Researcher: The target is a PLP-dependent transferase from Coriobacteriales: MTVSNDNNLGPLLPAGGGGPSLSALAALRRETDVAVWRRVSDVAQTCAKYLTCHPAVLAVRYPGLTTDASYQEASCTLEGGFGPLVDVCLARDGSWMRYDARHAIGDAREEVLRLERALGTL

The starting antibody Fv is: VH: QVQLVQSGAEVKKPGASVKVSCKAFGYTSRRDAFHWVRQAPGQGLEWVGWIYLRYGKTKYAQKFQGRVTMTRDTSISTAYMELSRLRSDDTAVYYCARGITPTPLSSKLVWGQGTMVTVSS VL: DIQMTQSPSSVSASVGDRVTIACRASQDTFGLLNWYQQRPGKAPQLLIYAASSLASGVPSRFSGSGSGTDFTLTINSLQPEDFATYYCQQNWPFSLTFGGGTKLEIK

In silico complex, binder last:
């Protein structure tokens, strides 16, 4: 059964399912301070690793995961980190959601806790 | 109060398979992860893997990849662990343990009584 | 996977002694470290969760400390019922890994 189009899971927002675009990430990188890019990339990397293992998650797309189809290209084209965008496929209905570390309100640990609370109802 | 009751002891020959069951009584929640942990005689605890009851997703310890299969039947609140191609060093007590989904806040585990599996010629 | 190194592997002590047991993780556990007590023939029982929080019904002579990768279980004023095997356990992320255990024996 499809969940409502307006379903909001805390920091997770609807996404298209193709994973973060490398061209879009390159554009974001050019417009982002180096230190900020590093920080949001580190947060996103931690959240992606967590989400890959989460029992309510079917799949994760993040170019910083070595198993992701984009990893090889991203490792050659993105400097200073793999960016803030993590796509996650929910087990409940197969829908794709996006986490954006640019909106983080705390460090990586605090963001993982926010994701856990959002996913804990599934 | 949650209680976990496991199937009875098994004696198997090398090369065979064993399937252990773990039935949960008490609180009903499909958000439970059922862990399997084994302990060889005189040895420490060794995690085998988990199954998430609601969606059936599994994660296995690397050592058991390819030899273990975990399944569940949510209609009877039962988790199963099957271990194939048994060797004598698979002789152990196999525990199931139930918890709320793993979280950074910690979860309490409720343990079953254990199932002795003996693999001998 | 995170490796858990527990020391010592065994310790002899007398009733009333203070005992410390160490546990080291190969990577940051995000504070998700638990301690279990196991008496012979019994399933493990939770003592400490989240590094330092006492489980329900556990005597205050047990305490846990540590963060990151280094953790300690302390038993103050050892009692006869404390002679058991103790395991540390981490679950980040969604994998359980146990230390090798510490057998606490009466001297």
């Amino acid at each position: 059964m499809t969940v409502s189009n307006d379903n909001n899971l805390g920091p997770l927002l609807p996404a298209g399912g193709g994973g973060p675009s490398l061209s879009a990430l390159a554009a974001l990188r050019r417009e982002t301070d180096v230190a900020v890019w590093r920080r949001v990339s580190d947060v996103a990397q931690t959240c992606a690793k967590y989400l890959t293992c989460h029992p309510a998650v079917l799949a994760v797309r993040y170019p910083g995961l070595t198993t992701d189809a984009s990893y090889q290209e991203a490792s050659c084209t993105l400097e200073g980190g793999f960016g803030p965008l993590v796509d996650v496929c929910l087990a409940r209905d197969g829908s794709w959601m996006r986490y954006d570390a640019r909106h983080a309100i705390g460090d990586a640990r605090e963001e993982v806790l926010r994701l856990e609370r959002a996913l804990g109802t599934l | 109060q949650v209680q976990l009751v496991q199937s009875g002891a098994e004696v198997k020959k090398p090369g065979a398979s064993v399937k252990v069951s773990c039935k949960a009584f008490g609180y009903t929640s499909r958000r439970d992860a059922f862990h399997w942990v084994r302990q060889a005689p005189g040895q420490g605890l060794e995690w085998v893997g988990w199954i998430y009851l609601r969606y059936g997703k599994t994660k296995y310890a690397q050592k058991f990849q390819g030899r273990v299969t975990m399944t569940r039947d949510t209609s009877i609140s039962t988790a199963y662990m099957e271990l194939s191609r048994l060797r004598s060093d698979d002789t152990a007590v196999y525990y199931c343990a139930r918890g709320i989904t793993p979280t950074p806040l910690s979860s309490k585990l409720v343990w079953g009584q254990g199932t002795m599996v003996t693999v001998s010629s | 996977d995170i490796q858990m190194t527990q020391s010592p592997s065994s310790v002899s002590a007398s009733v009333g002694d203070r005992v410390t047991i160490a546990c080291r993780a190969s990577q940051d556990t995000f504070g998700l470290l638990n301690w279990y007590q196991q008496r012979p023939g019994k399933a493990p029982q939770l003592l400490i969760y989240a590094a330092s929080s006492l489980a329900s019904g556990v005597p205050s002579r047990f305490s846990g400390s540590g963060s990151g990768t280094d953790f300690t279980l302390t038993i103050n004023s050892l009692q006869p019922e404390d002679f058991a095997t103790y395991y540390c356990q981490q679950n980040w992320p969604f994998s359980l890994t146990f230390g090798g255990g510490t057998k606490l024996e009466i001297k």

Where do they meet?

Modeller: VH covers the target's Pro55 loop and the chain end at Leu122, while VL meets the helices bearing Tyr50 and Arg109. Numbering is sequential along each chain, and residues without VH or VL are the target's. The structures are predictions, and every binding outcome is computed from them rather than measured.

Researcher: What do VH Lys57 to Gln and VL Phe30 to Trp do?

Modeller: Predicted binding is weaker, with no reliable pose. VH Lys57 hydrogen-bonds to the backbone of Thr52, His54 and Val57, which shorter, neutral glutamine may do less well.

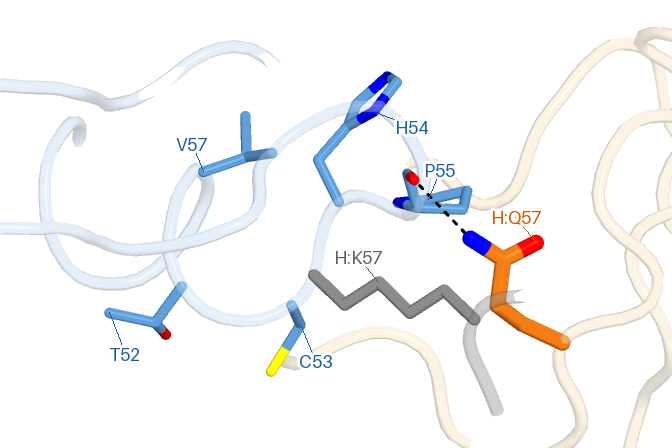
VH Lys57 to Gln near His54 and Val57, with the old side chain gray, the new orange and target residues blue. These views use one predicted model apiece and draw its polar contacts as dashes; only those that persist from model to model count as bonds in the text.

Researcher: And VH Tyr52 to Gln with VL Trp92 to Met?

Modeller: This is expected to be a much weaker binder. Its placement is uncertain, but it gives up aromatic rings that cover Pro55 and Thr46, Tyr50 and Val112, respectively.

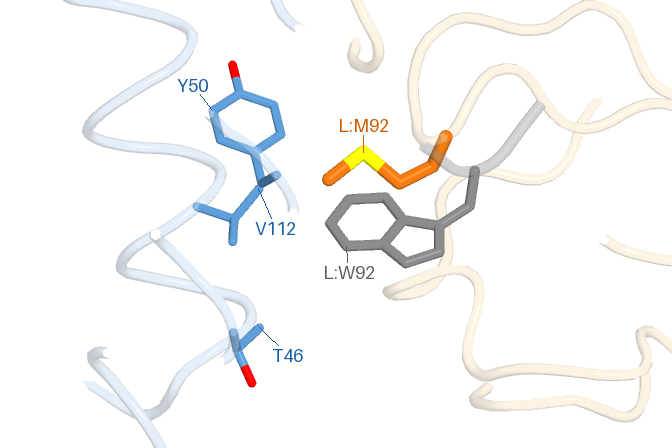
VL Trp92 to Met near Thr46, Tyr50 and Val112.

Researcher: VH Tyr52 to Phe with VL Phe30 to Tyr?

Modeller: Predicted binding is about unchanged, so the starting design stays. VH Phe52 still rests on Pro55 without the hydroxyl, while VL Tyr30 keeps Thr46 but loses Arg109.

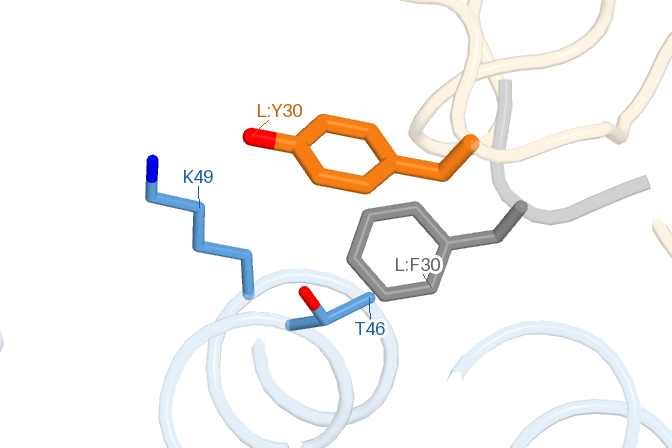
VL Phe30 to Tyr near Thr46 and Lys49, with the old binder overlaid on the new pose.

Researcher: What about VH Pro102 to Ala and VL Pro93 to Leu?

Modeller: Predicted binding is stronger, making this the best design so far. VL Leu93 reaches Lys49 and Tyr50 as well as proline's partner, Cys53. That broader packing probably explains the gain, since VH position 102 only grazes Glu116 either way, though neither mutation is tested alone.

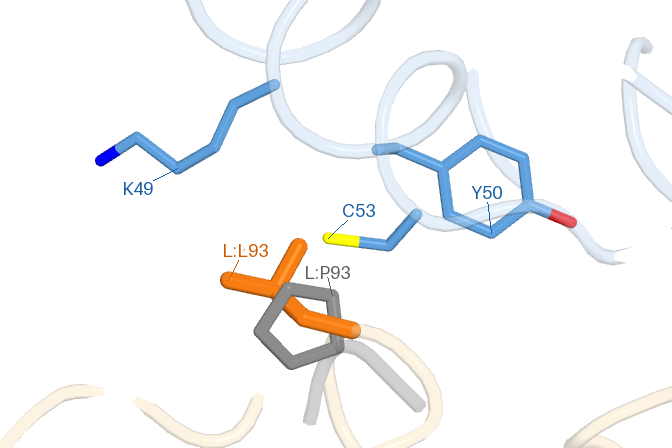
VL Pro93 to Leu near Lys49, Tyr50 and Cys53.

Researcher: VH Trp50 to Met and VH Tyr55 to Met?

Modeller: Predicted binding is far weaker, and no dependable pose emerges. VH Trp50 lies against Pro55, and VH Tyr55 against Ala56, Ala91 and Arg92. Flexible methionine supplies neither a flat ring nor tyrosine's hydrogen bond to the Leu122 backbone.

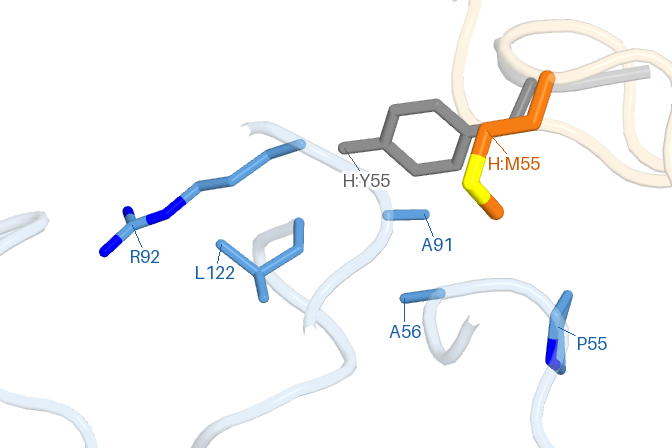
VH Tyr55 to Met near Ala56, Ala91 and Leu122, overlaid on the earlier pose.

Researcher: VH Arg54 to Lys with VH Ala102 to Arg?

Modeller: The variant is expected to be a weaker binder. VH Lys54 preserves the Leu122 contacts and VH Arg102 merely brushes Gly120, so local contacts explain little. Elsewhere, VL Trp92 loses Tyr50.

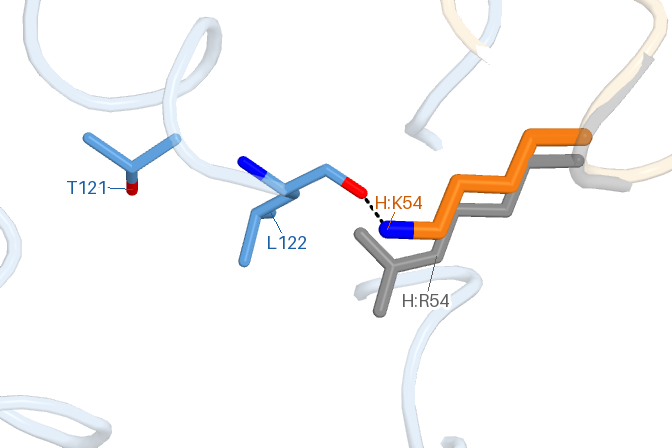
VH Arg54 to Lys near Thr121 and Leu122.

Researcher: How does the round with VH Lys57 to Arg and VL Leu32 to Phe go?

Modeller: Predicted binding is stronger, and both carry forward. VL Phe32 fits against Tyr50, Val112 and Leu113, a hydrophobic patch where leucine has no steady contact. VH Arg57 bonds to the backbone of Pro55 and Val57, rather than His54 and Val57, and VH Pro104 gains Leu113. Covering the patch plausibly helps, but either mutation could contribute.

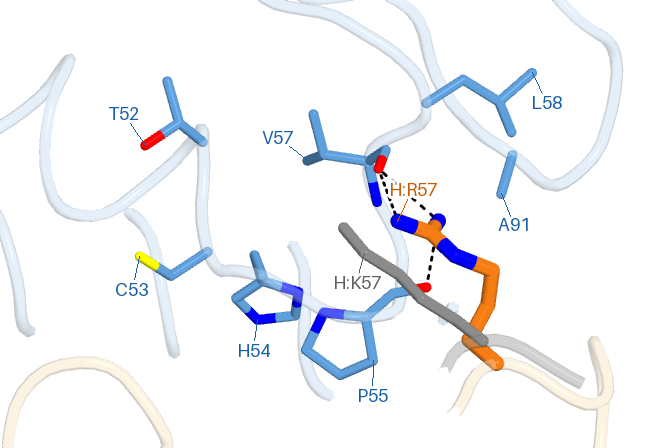
VH Lys57 to Arg near His54, Pro55 and Val57.

Researcher: VH Arg54 to Leu, VH Arg57 to Tyr and VH Pro104 to Asn?

Modeller: Predicted binding is much weaker, with the pose unresolved. Both arginines donate hydrogen bonds to the target backbone and the proline touches Leu113, so several anchors may go at once.

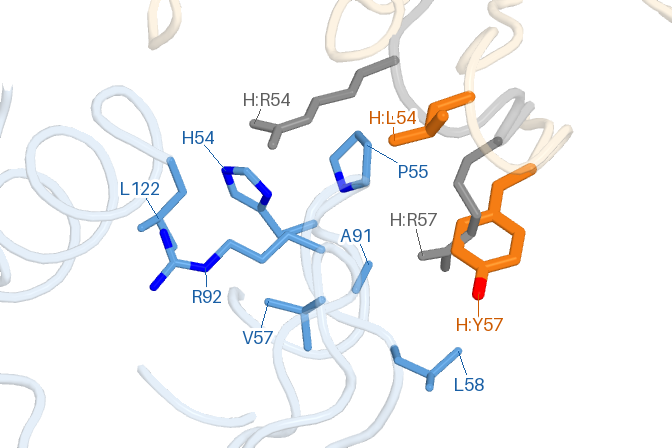
VH Arg57 to Tyr and VH Arg54 to Leu near Pro55, Val57 and Leu122.

Researcher: VH Arg31 to His, VL Phe30 to Tyr and VL Gly31 to Val?

Modeller: This is expected to be a weaker binder. VH His31 retains Leu122 but loses arginine's salt bridge to Asp6 and its Thr121 contacts. VL Tyr30 loses a backbone hydrogen bond to Arg109. New packing between VL Val31 and Leu113 apparently cannot compensate.

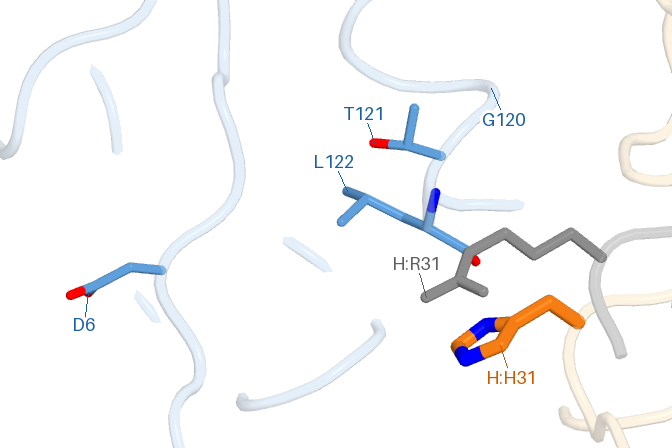
VH Arg31 to His near Asp6, Thr121 and Leu122.

Researcher: VH Tyr52 to Leu, VH Tyr55 to Gly and VL Leu93 to Val?

Modeller: Predicted binding is far weaker, without a trustworthy pose. Two rings disappear from around Pro55 and Ala56, and shorter valine may not span Lys49, Tyr50 and Cys53.

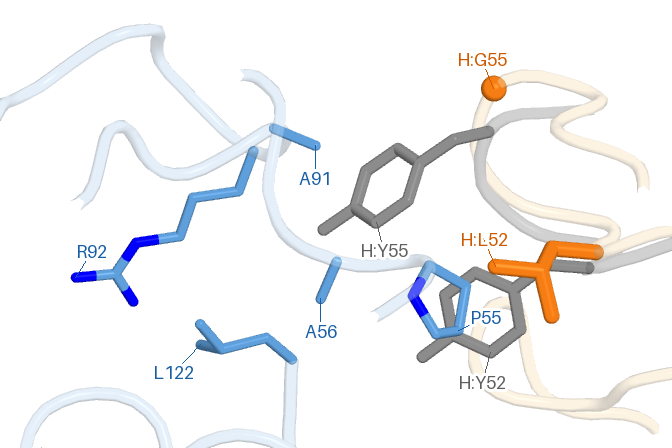
VH Tyr55 to Gly and VH Tyr52 to Leu near Pro55 and Ala56, overlaid on the earlier pose.

Researcher: What follows from VL Phe32 to Tyr and VL Leu93 to Arg?

Modeller: Much weaker predicted binding. They gain hydrogen bonds to the backbone of Arg109 and Lys49, respectively, but both leave Tyr50, and VL Tyr32 also leaves Val112. This surface seems to prefer nonpolar packing.

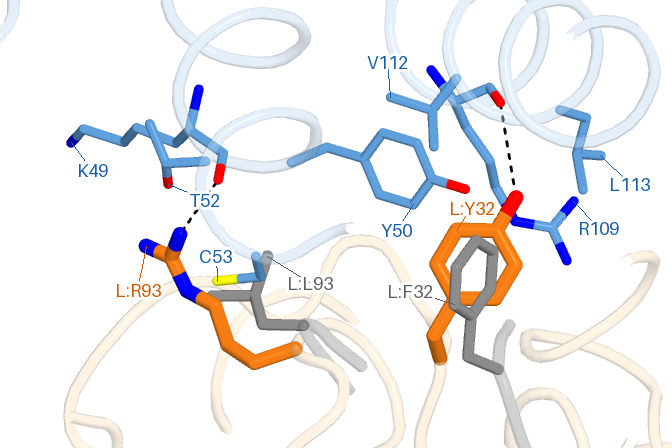
VL Leu93 to Arg and VL Phe32 to Tyr near Lys49, Tyr50 and Arg109.

Researcher: VH Tyr55 to Leu with VL Phe32 to Trp?

Modeller: Predicted binding is weaker. VH Leu55 keeps only Ala91, losing Ala56, Arg92 and the Leu122 hydrogen bond. Bulkier VL Trp32 trades Leu113 for Glu116, probably a poorer partner for a ring.

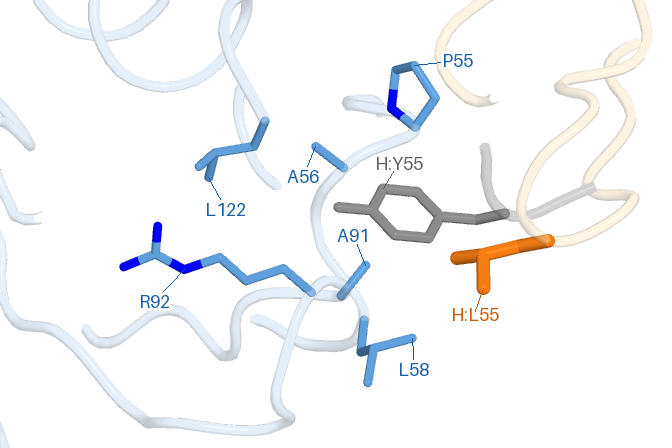
VH Tyr55 to Leu near Ala56, Ala91 and Leu122.

Researcher: VH Tyr52 to Trp with VH Arg57 to Leu?

Modeller: The result is expected to be a far weaker binder. Both new residues touch Pro55, but leucine's side chain cannot replace arginine's hydrogen bonds. VH Tyr55 also loses its bond to Leu122.

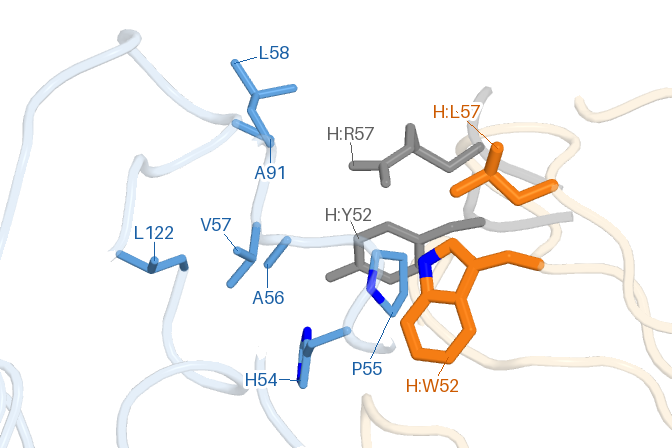
VH Arg57 to Leu and VH Tyr52 to Trp near Pro55 and Val57.

Researcher: VH Tyr52 to Ile and VL Phe30 to Glu?

Modeller: Predicted binding is much weaker. VH Ile52 still meets Pro55, but VL Glu30 scarcely reaches Thr46 or Arg109, forming no salt bridge despite its charge. VL Phe32 and VL Leu93 both lose Tyr50.

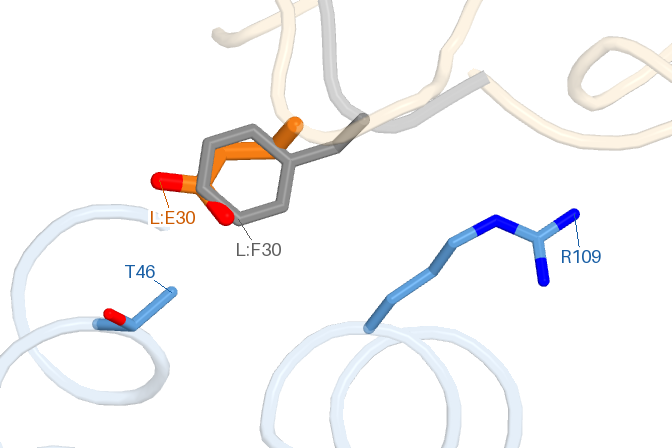
VL Phe30 to Glu near Thr46 and Arg109.

Researcher: VH Arg31 to Val and VH Arg54 to Phe?

Modeller: That is expected to be a much weaker binder. VH Val31 touches Gly120 and Leu122, while VH Phe54 finds no stable partner. The Asp6 salt bridge and both arginines' hydrogen bonds vanish, suggesting that the chain end needs polar partners.

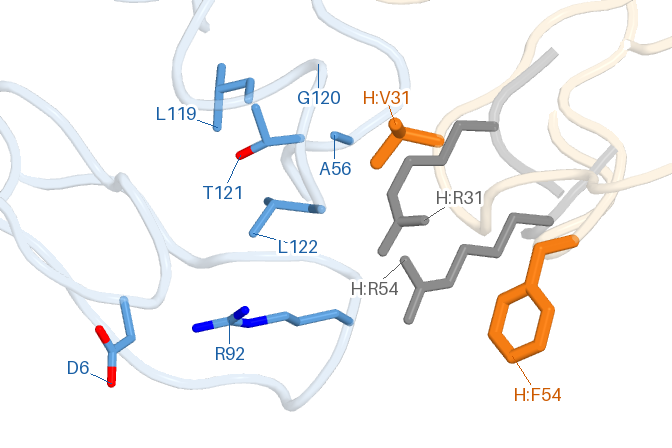
VH Arg31 to Val and VH Arg54 to Phe near Asp6, Thr121 and Leu122.

Researcher: VH Arg31 to Asp with VH Pro104 to Gly?

Modeller: Predicted binding is far weaker. VH Asp31 only skims Leu122, perhaps repelled by Asp6 and the terminal carboxylate, and VH Gly104 loses Leu113. VH Arg54 and VH Tyr55 also drop their bonds to Leu122.

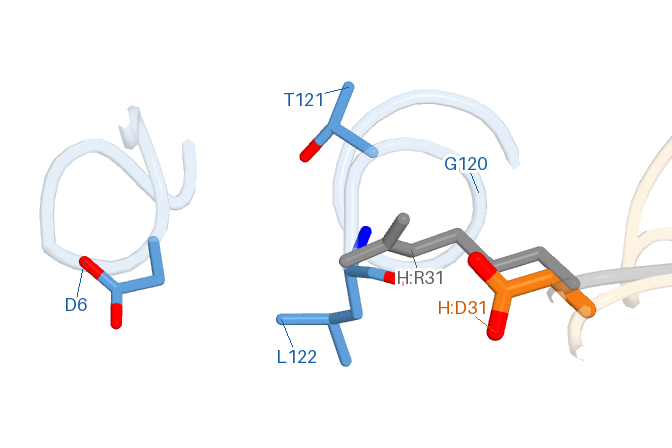
VH Arg31 to Asp near Asp6, Thr121 and Leu122.

Researcher: VH Ala33 to Leu, VH Ser106 to Arg and VL Phe30 to Leu?

Modeller: This is expected to be a stronger binder, and all three stay. VH Leu33 reaches Pro55, where alanine has no steady contact. VL Leu30 keeps Thr46 and the backbone hydrogen bond to Arg109, and now packs against that residue too. VH Arg106 hardly meets Glu116, so added packing is the likelier cause, though no mutation is isolated.

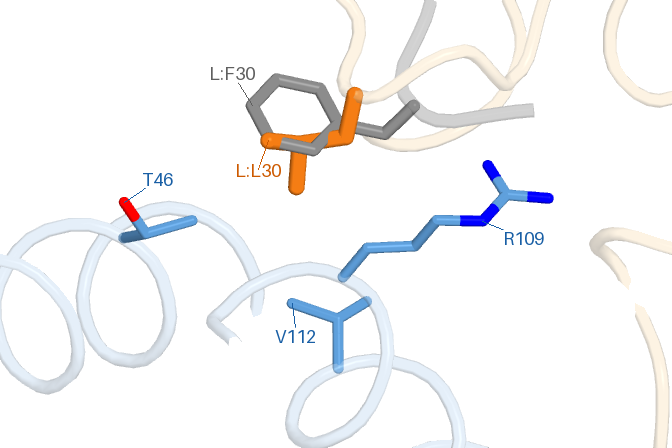
VL Phe30 to Leu near Thr46, Arg109 and Val112.

Researcher: Which design is best overall?

Modeller: That one, with far stronger predicted binding than the start. It carries VH Leu33, VH Arg57, VH Ala102, VH Arg106, VL Leu30, VL Phe32 and VL Leu93: VH: QVQLVQSGAEVKKPGASVKVSCKAFGYTSRRDLFHWVRQAPGQGLEWVGWIYLRYGRTKYAQKFQGRVTMTRDTSISTAYMELSRLRSDDTAVYYCARGITATPLRSKLVWGQGTMVTVSS VL: DIQMTQSPSSVSASVGDRVTIACRASQDTLGFLNWYQQRPGKAPQLLIYAASSLASGVPSRFSGSGSGTDFTLTINSLQPEDFATYYCQQNWLFSLTFGGGTKLEIK

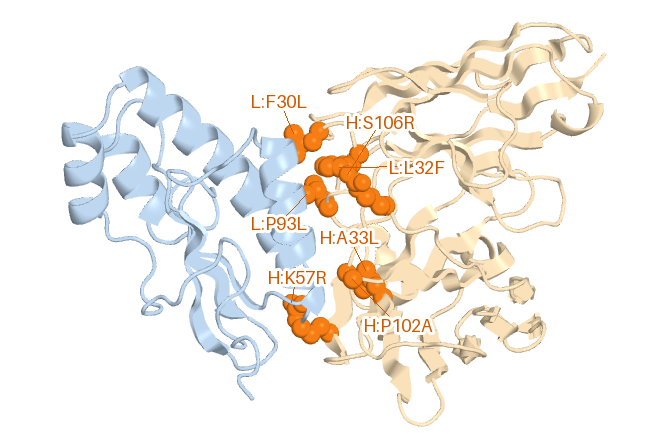
The final complex, with the target pale blue, the binder pale orange and changed side chains as orange spheres.

Researcher: So what does this target want?

Modeller: The predictions favor enclosing Pro55 with rings and nonpolar side chains: VH Leu33, VH Trp50, VL Phe94, and tyrosine or perhaps phenylalanine at VH position 52. Along the helices, they favor hydrophobic packing from VL Leu30, VL Phe32, VL Trp92 and VL Leu93. The target's exposed backbone appears to want hydrogen-bond donors: VH Arg57 at the loop, and VH Arg31, VH Arg54 and VH Tyr55 at the chain end.

Because the mutations come in groups, these individual roles are inferences. Still, the predictions argue against stripping the interface of its VH rings, replacing those arginines with nonpolar or acidic residues, or putting charge at VL positions 30 and 93.